A phenylalanine on one of the target's helices is the only aromatic residue at this binding site, and several nanobody side chains gather around it. The target is an Lrp/AsnC ligand binding domain-containing protein from Candidatus Helarchaeota archaeon.

Target sequence: MPVAFILVKAEPDVISTLVNDAMFINEVTEAYSIAGPWDIIVKVVCQRFENVAKVVTEQILKLTGIKETLTLMAFQSGVAKSHRTDACEEASKFEQENQITELYRLCRTCYNLKNCEYGSRVIVFGP

Starting nanobody: QVQLVESGGGLVQAGGSLRLSCAASGSDLSLYISGWYRQAPGKQRELVAAINTADLLLYADSVKGRFTLSRDNAKNTVYLQMNSLKPEDTAVYYCNVDRGTDYWGQGTQVTVSS

Modelled complex:
Amino acid sequence: MPVAFILVKAEPDVISTLVNDAMFINEVTEAYSIAGPWDIIVKVVCQRFENVAKVVTEQILKLTGIKETLTLMAFQSGVAKSHRTDACEEASKFEQENQITELYRLCRTCYNLKNCEYGSRVIVFGP
Amino acid sequence: QVQLVESGGGLVQAGGSLRLSCAASGSDLSLYISGWYRQAPGKQRELVAAINTADLLLYADSVKGRFTLSRDNAKNTVYLQMNSLKPEDTAVYYCNVDRGTDYWGQGTQVTVSS
């Protein structure tokens, strides 16, 4: 599926709200506040490349406080080999053995927390 | 500084309806992500429904089709219309507004009897 990254400049007082505002858009999978000349980066996943333009013009640009956007079309994704594979395998074992407390404890220290199948469940269901 | 006053909770029979209101003062709600969360005894607080600053809506899967969130900017109030209520909807319902910092109401009890 086509992926794009949208760089956003925004009014300073809305930056913290805008990352969450953007997550209401179905095609937006991730949003981050960032340092540098841009304030926010938004990841969009669409069925077709032409849908990216519609998401930007009809939805993203209508969010409160946006000054400027820059759309970066992505062609190829990599998968990080530095994932703690043993931790992910151990997480699978804890789940299979119904050791949910240990699963949550293991995943909280993973720096891939938000990008991992198990980590996303820790955010929603863990303490 | 935002202050939230919740109303509309109570006891209702299964299949019934309630309308929760959250009136805000101290700021314009149109600038905030607004919504409702709920917490049943012994459970984590969960999102019920939210509306962003561009009027886009999110609902928890468990309430889609039964609950409707709306915002009246003239009254600076957010409403949750709850229809076809079930005993599992029993919880304390909290109004939430967010503009980088979360503000919460005091909570209103909703009890659905079978």

All structures and binding effects here are computed estimates that experiments would have to confirm. Numbering runs sequentially along each chain, without an antibody scheme.

That phenylalanine, target F24, meets the binder's I33 in CDR1 and A50, N52, L56 and L58 in CDR2. Nearby, target D21 hydrogen-bonds with binder N52 and T53. From CDR3, D98 hydrogen-bonds to target N20, and R99 forms a salt bridge with target D13. Each change is made on the best design so far, the parent.

## Trial 1: I33V

In the presence of I33V, predicted binding appears diminished. The isoleucine rests against target T17, N20, D21 and F24, while the valine variant has no reliable placement. Losing a methyl group probably loosens the fit against the helix, and I33 stays.

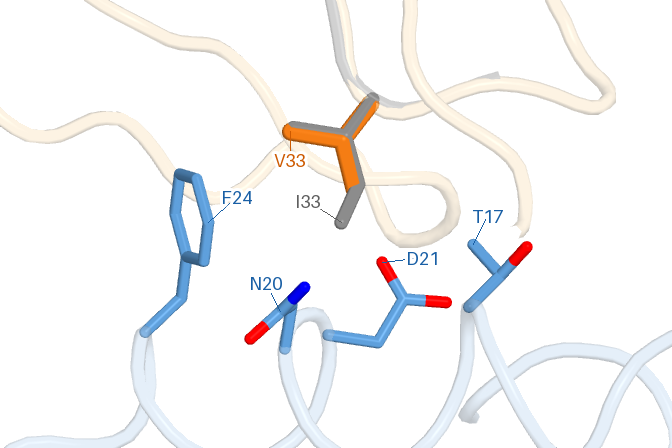
I33V overlaid on the parent's pose near target T17, N20, D21 and F24, with the old side chain gray, the new one orange and target residues blue. Here and below, any dashes link polar atoms that lie close in one sampled model; only those that persist from model to model count as bonds in the text.

## Trial 2: L31R

Given L31R, the binder is predicted to bind the target far better. This CDR1 leucine has no stable contact, whereas arginine forms salt bridges with target E11 and D13 and lies against T64. A long, positive side chain seems well suited to this acidic patch. Elsewhere, binder A54 picks up target K62 and binder L56 picks up I25, while binder I33 loses T17. This becomes the parent.

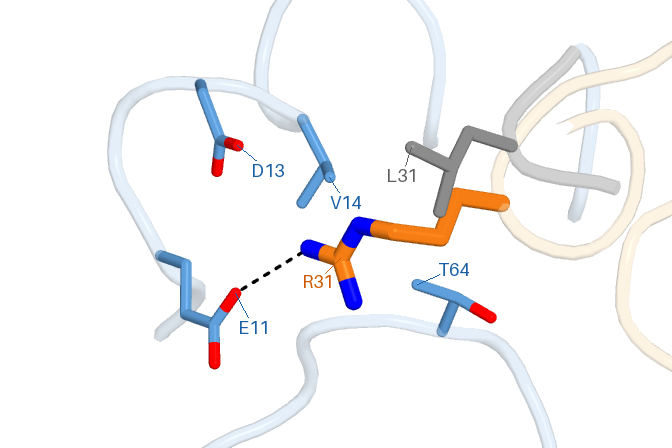
L31R with target E11, D13, V14 and T64.

## Trial 3: N52D

The predicted effect of N52D is much weaker binding. The asparagine hydrogen-bonds to the backbone of target D21 and packs against D21 and F24. With aspartate, no convincing complex emerges. It has a similar shape but cannot donate a side-chain hydrogen bond, and its charge probably repels D21. N52 is retained.

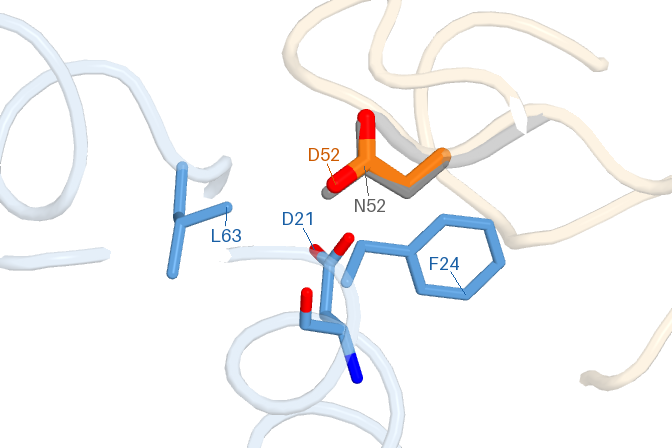
N52D overlaid on the parent's pose, with target D21, F24 and L63.

## Trial 4: N52E

Carrying N52E, the binder is predicted to be severely impaired relative to the parent. Its position on the target becomes uncertain. Glutamate presumably brings the same unwelcome charge toward target D21, with extra length to accommodate, and the change is dropped.

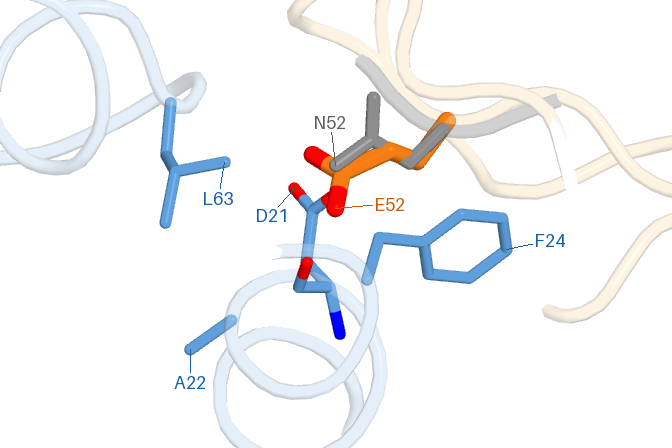
N52E overlaid on the parent's pose, with target D21, A22, F24 and L63.

## Trial 5: G100N

G100N is expected to be very detrimental to binding compared with the parent. This CDR3 glycine only grazes target S16 and T17, and the variant cannot be placed with confidence. Such light contact explains little, though the loop may need glycine's small size or backbone freedom. G100 stays.

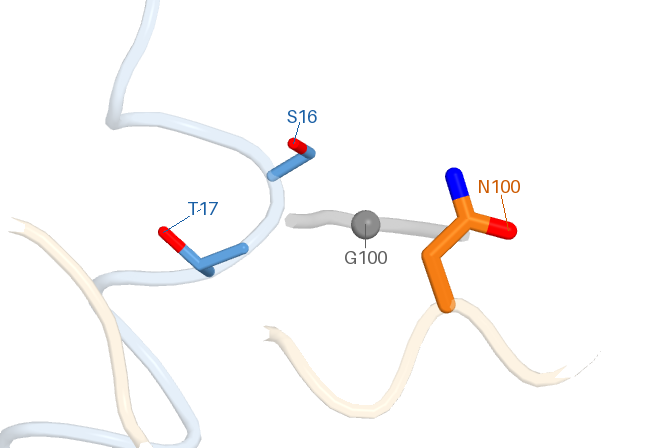
G100N overlaid on the parent's pose, with target S16 and T17.

## Trial 6: L58Y

With L58Y, the binder is expected to bind about as tightly as the parent. Tyrosine leans on target F24 as leucine does, and its hydroxyl finds no new partner on the target. The parent keeps leucine.

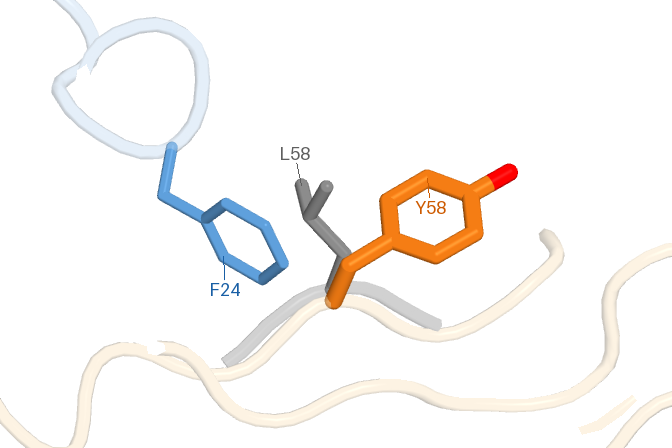
L58Y with target F24.

## Trial 7: G100P

In the presence of G100P, modelled binding appears greatly diminished. Proline brushes target D13 as well as S16 and T17, and binder I33 regains T17, so the contacts do not explain the loss. Together with the asparagine result, this suggests that CDR3 needs a conformation or close approach that glycine allows. The change is discarded.

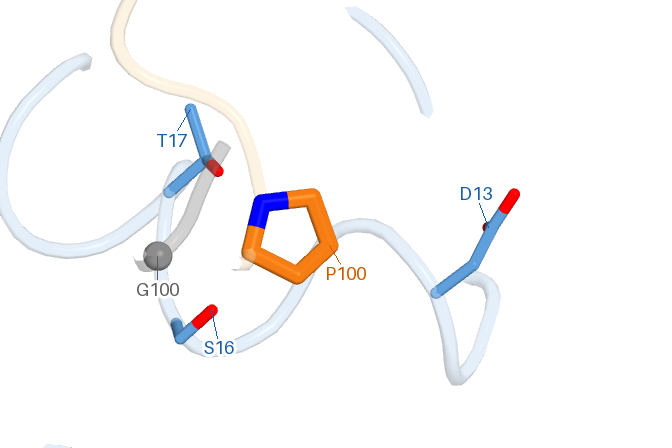
G100P with target D13, S16 and T17.

## Trial 8: L58F

Given L58F, the binder is predicted to bind much as the parent does. Phenylalanine preserves the contact with target F24, but pairing the rings seems to offer nothing beyond leucine's packing. L58 remains.

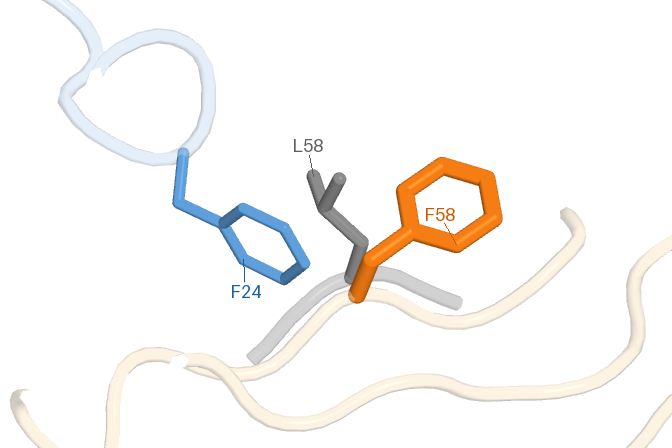
L58F with target F24.

## Trial 9: T53N

The predicted effect of T53N is stronger binding. In the parent, threonine already packs against target D21 and T64, hydrogen-bonds to D21 through both backbone and side chain, and bonds to the backbone of T64. Asparagine keeps all this and adds a hydrogen bond from its own backbone to T64.

The neighbors adjust too. Binder Y32 now hydrogen-bonds to the backbone of target D13 and rests on T17, and binder A54 meets target L63. Binder N52 gives up a hydrogen bond to D21 but keeps the one to its backbone. The gain may therefore reflect better seating of CDR1 and CDR2 together. T53N joins L31R in the parent.

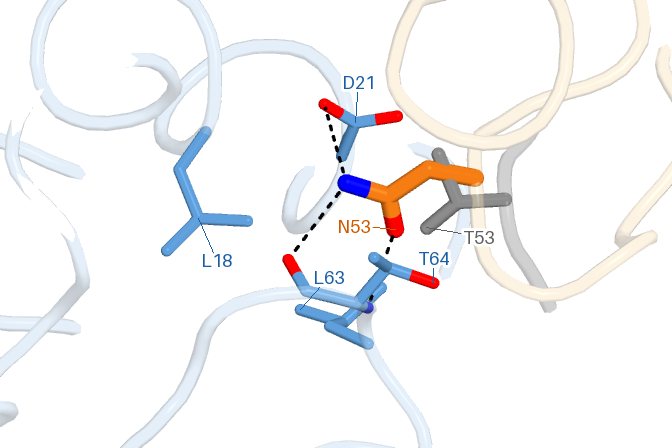
T53N with target L18, D21, L63 and T64.

## Trial 10: Y32I

Carrying Y32I, the binder is predicted to be strongly impaired relative to the new parent. Isoleucine keeps neither tyrosine's bond to the target D13 backbone nor its packing against T17, probably because it is shorter and lacks a hydroxyl. Binder A54 also loses target K62. Y32 is kept.

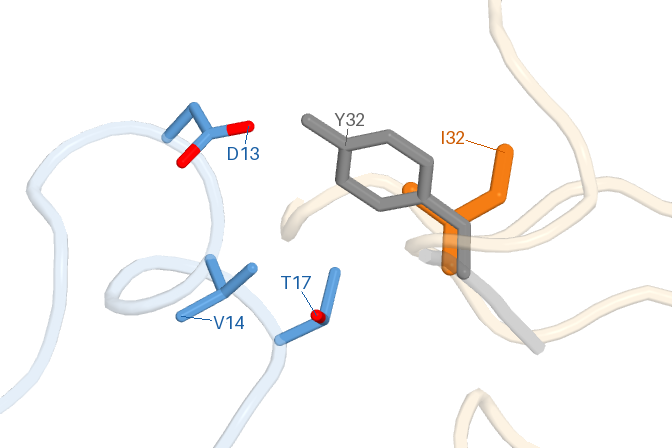
Y32I with target D13, V14 and T17.

## Trial 11: N53Q

Relative to the parent, N53Q is expected to be very harmful to binding. Asparagine sits in a hydrogen-bond network with target D21 and T64, while glutamine yields no trustworthy arrangement. Its extra methylene probably overshoots a space that accepts the shorter threonine and asparagine. N53 stays.

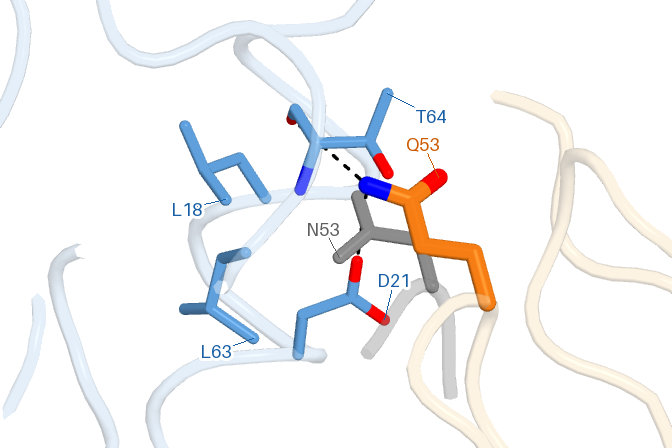
N53Q with target L18, D21, L63 and T64.

## Trial 12: N52T

With N52T, the binder is expected to bind far less tightly, and it has no well-defined placement. Threonine is neutral, so charge alone cannot explain the losses at this position. Its short, branched side chain may fail to reach the backbone of target D21 as asparagine does. The parent stands.

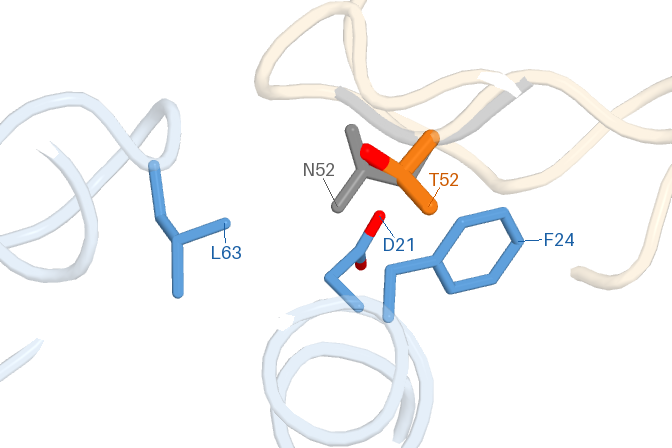
N52T overlaid on the parent's pose, with target D21, F24 and L63.

## Trial 13: L56G

In the presence of L56G, predicted binding falls sharply. Leucine lies against target F24, which glycine hardly reaches. The change probably uncovers part of the ring and may also loosen CDR2, so L56 remains.

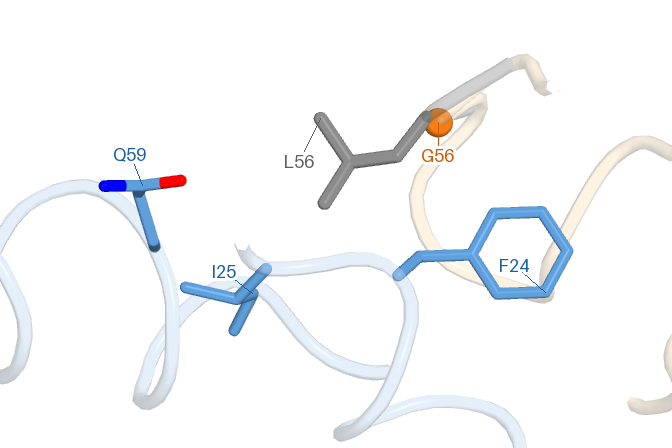
L56G with target F24, I25 and Q59.

## Trial 14: Y32N

Given Y32N, the binder is predicted to bind much worse. Tyrosine's contacts with target D13 and T17 disappear, and nothing stable replaces them. Asparagine can form hydrogen bonds but seems too short to make one here. The change is dropped.

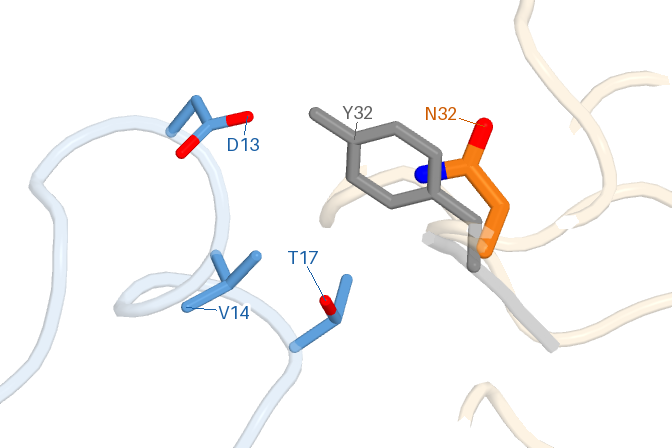
Y32N with target D13, V14 and T17.

## Trial 15: Y32L

The expected effect of Y32L is far weaker binding. Leucine also fails to hold target D13 and T17. Since neither aliphatic bulk nor a small amide substitutes, the position appears to need the reach of tyrosine's ring and hydroxyl. Y32 stays.

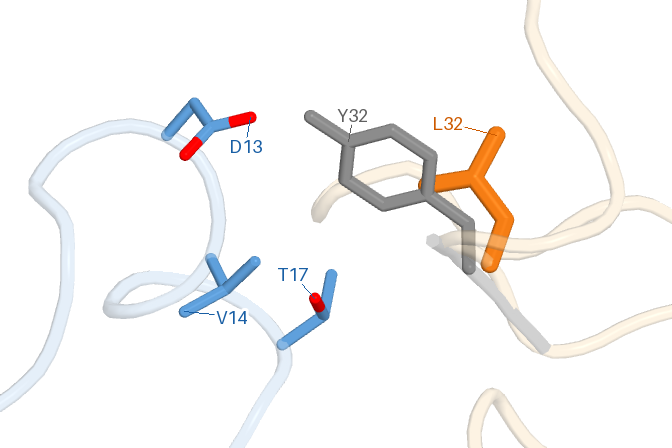
Y32L with target D13, V14 and T17.

## Trial 16: N52I

Carrying N52I, the binder is computed to bind far worse than the parent, with no dependable bound arrangement. Isoleucine might suit target F24, but its side chain cannot hydrogen-bond to the D21 backbone. Every replacement tried here points to a need for asparagine's compact, neutral amide, which is retained.

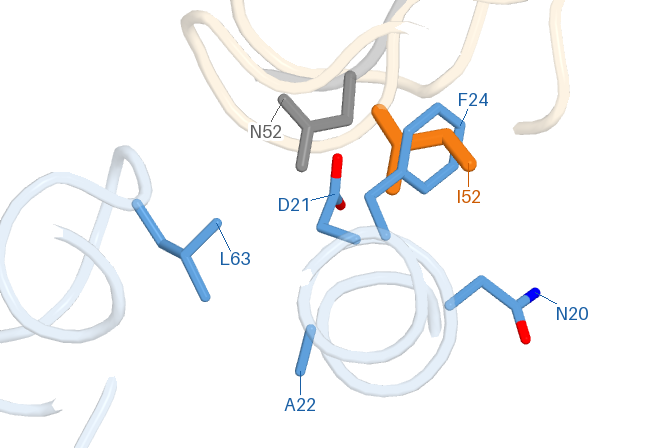
N52I overlaid on the parent's pose, with target N20, D21, A22, F24 and L63.

## Trial 17: L58M

L58M is predicted to be about neutral for binding relative to the parent. Methionine contacts target F24 as leucine, tyrosine and phenylalanine do, suggesting that nonpolar surface of various shapes will serve. The change is not carried forward.

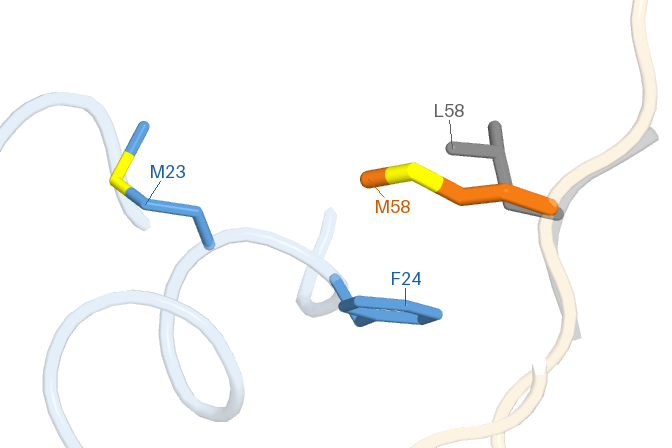
L58M with target M23 and F24.

## The resulting design

The best design carries L31R and T53N. It is predicted to bind far better than the starting nanobody, with moderate confidence in the modelled interface.

Final sequence: QVQLVESGGGLVQAGGSLRLSCAASGSDLSRYISGWYRQAPGKQRELVAAINNADLLLYADSVKGRFTLSRDNAKNTVYLQMNSLKPEDTAVYYCNVDRGTDYWGQGTQVTVSS

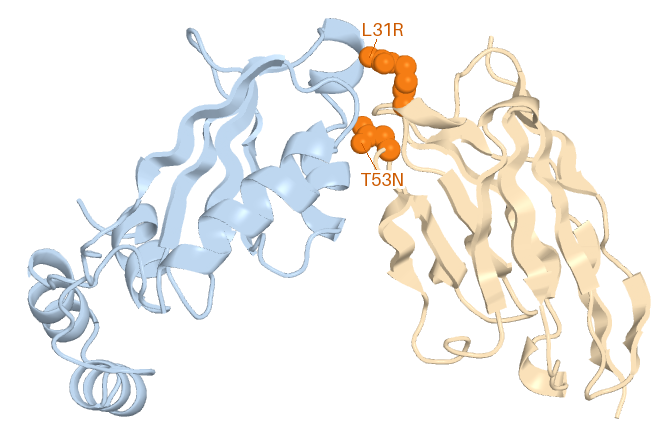
The whole final complex, with the target pale blue, the binder pale orange and the changed side chains R31 and N53 as orange spheres.

## What this target wants

In the binder's CDR1, the predictions favor arginine at 31 to pair with target E11 and D13, tyrosine at 32 to reach target T17 and the D13 backbone, and isoleucine over valine at 33. In CDR2, they favor asparagine at both 52 and 53, where short, neutral amides fit the hydrogen-bond network around target D21 and T64. Target F24 is best given nonpolar cover, including leucine at binder position 56, while position 58 accepts leucine, methionine, phenylalanine or tyrosine about equally.

The predictions disfavor acidic or beta-branched residues at binder position 52, the longer amide at 53, shorter nonaromatic residues at 32, and removal of the side chain at 56. They also favor keeping glycine at 100, however little it touches the target.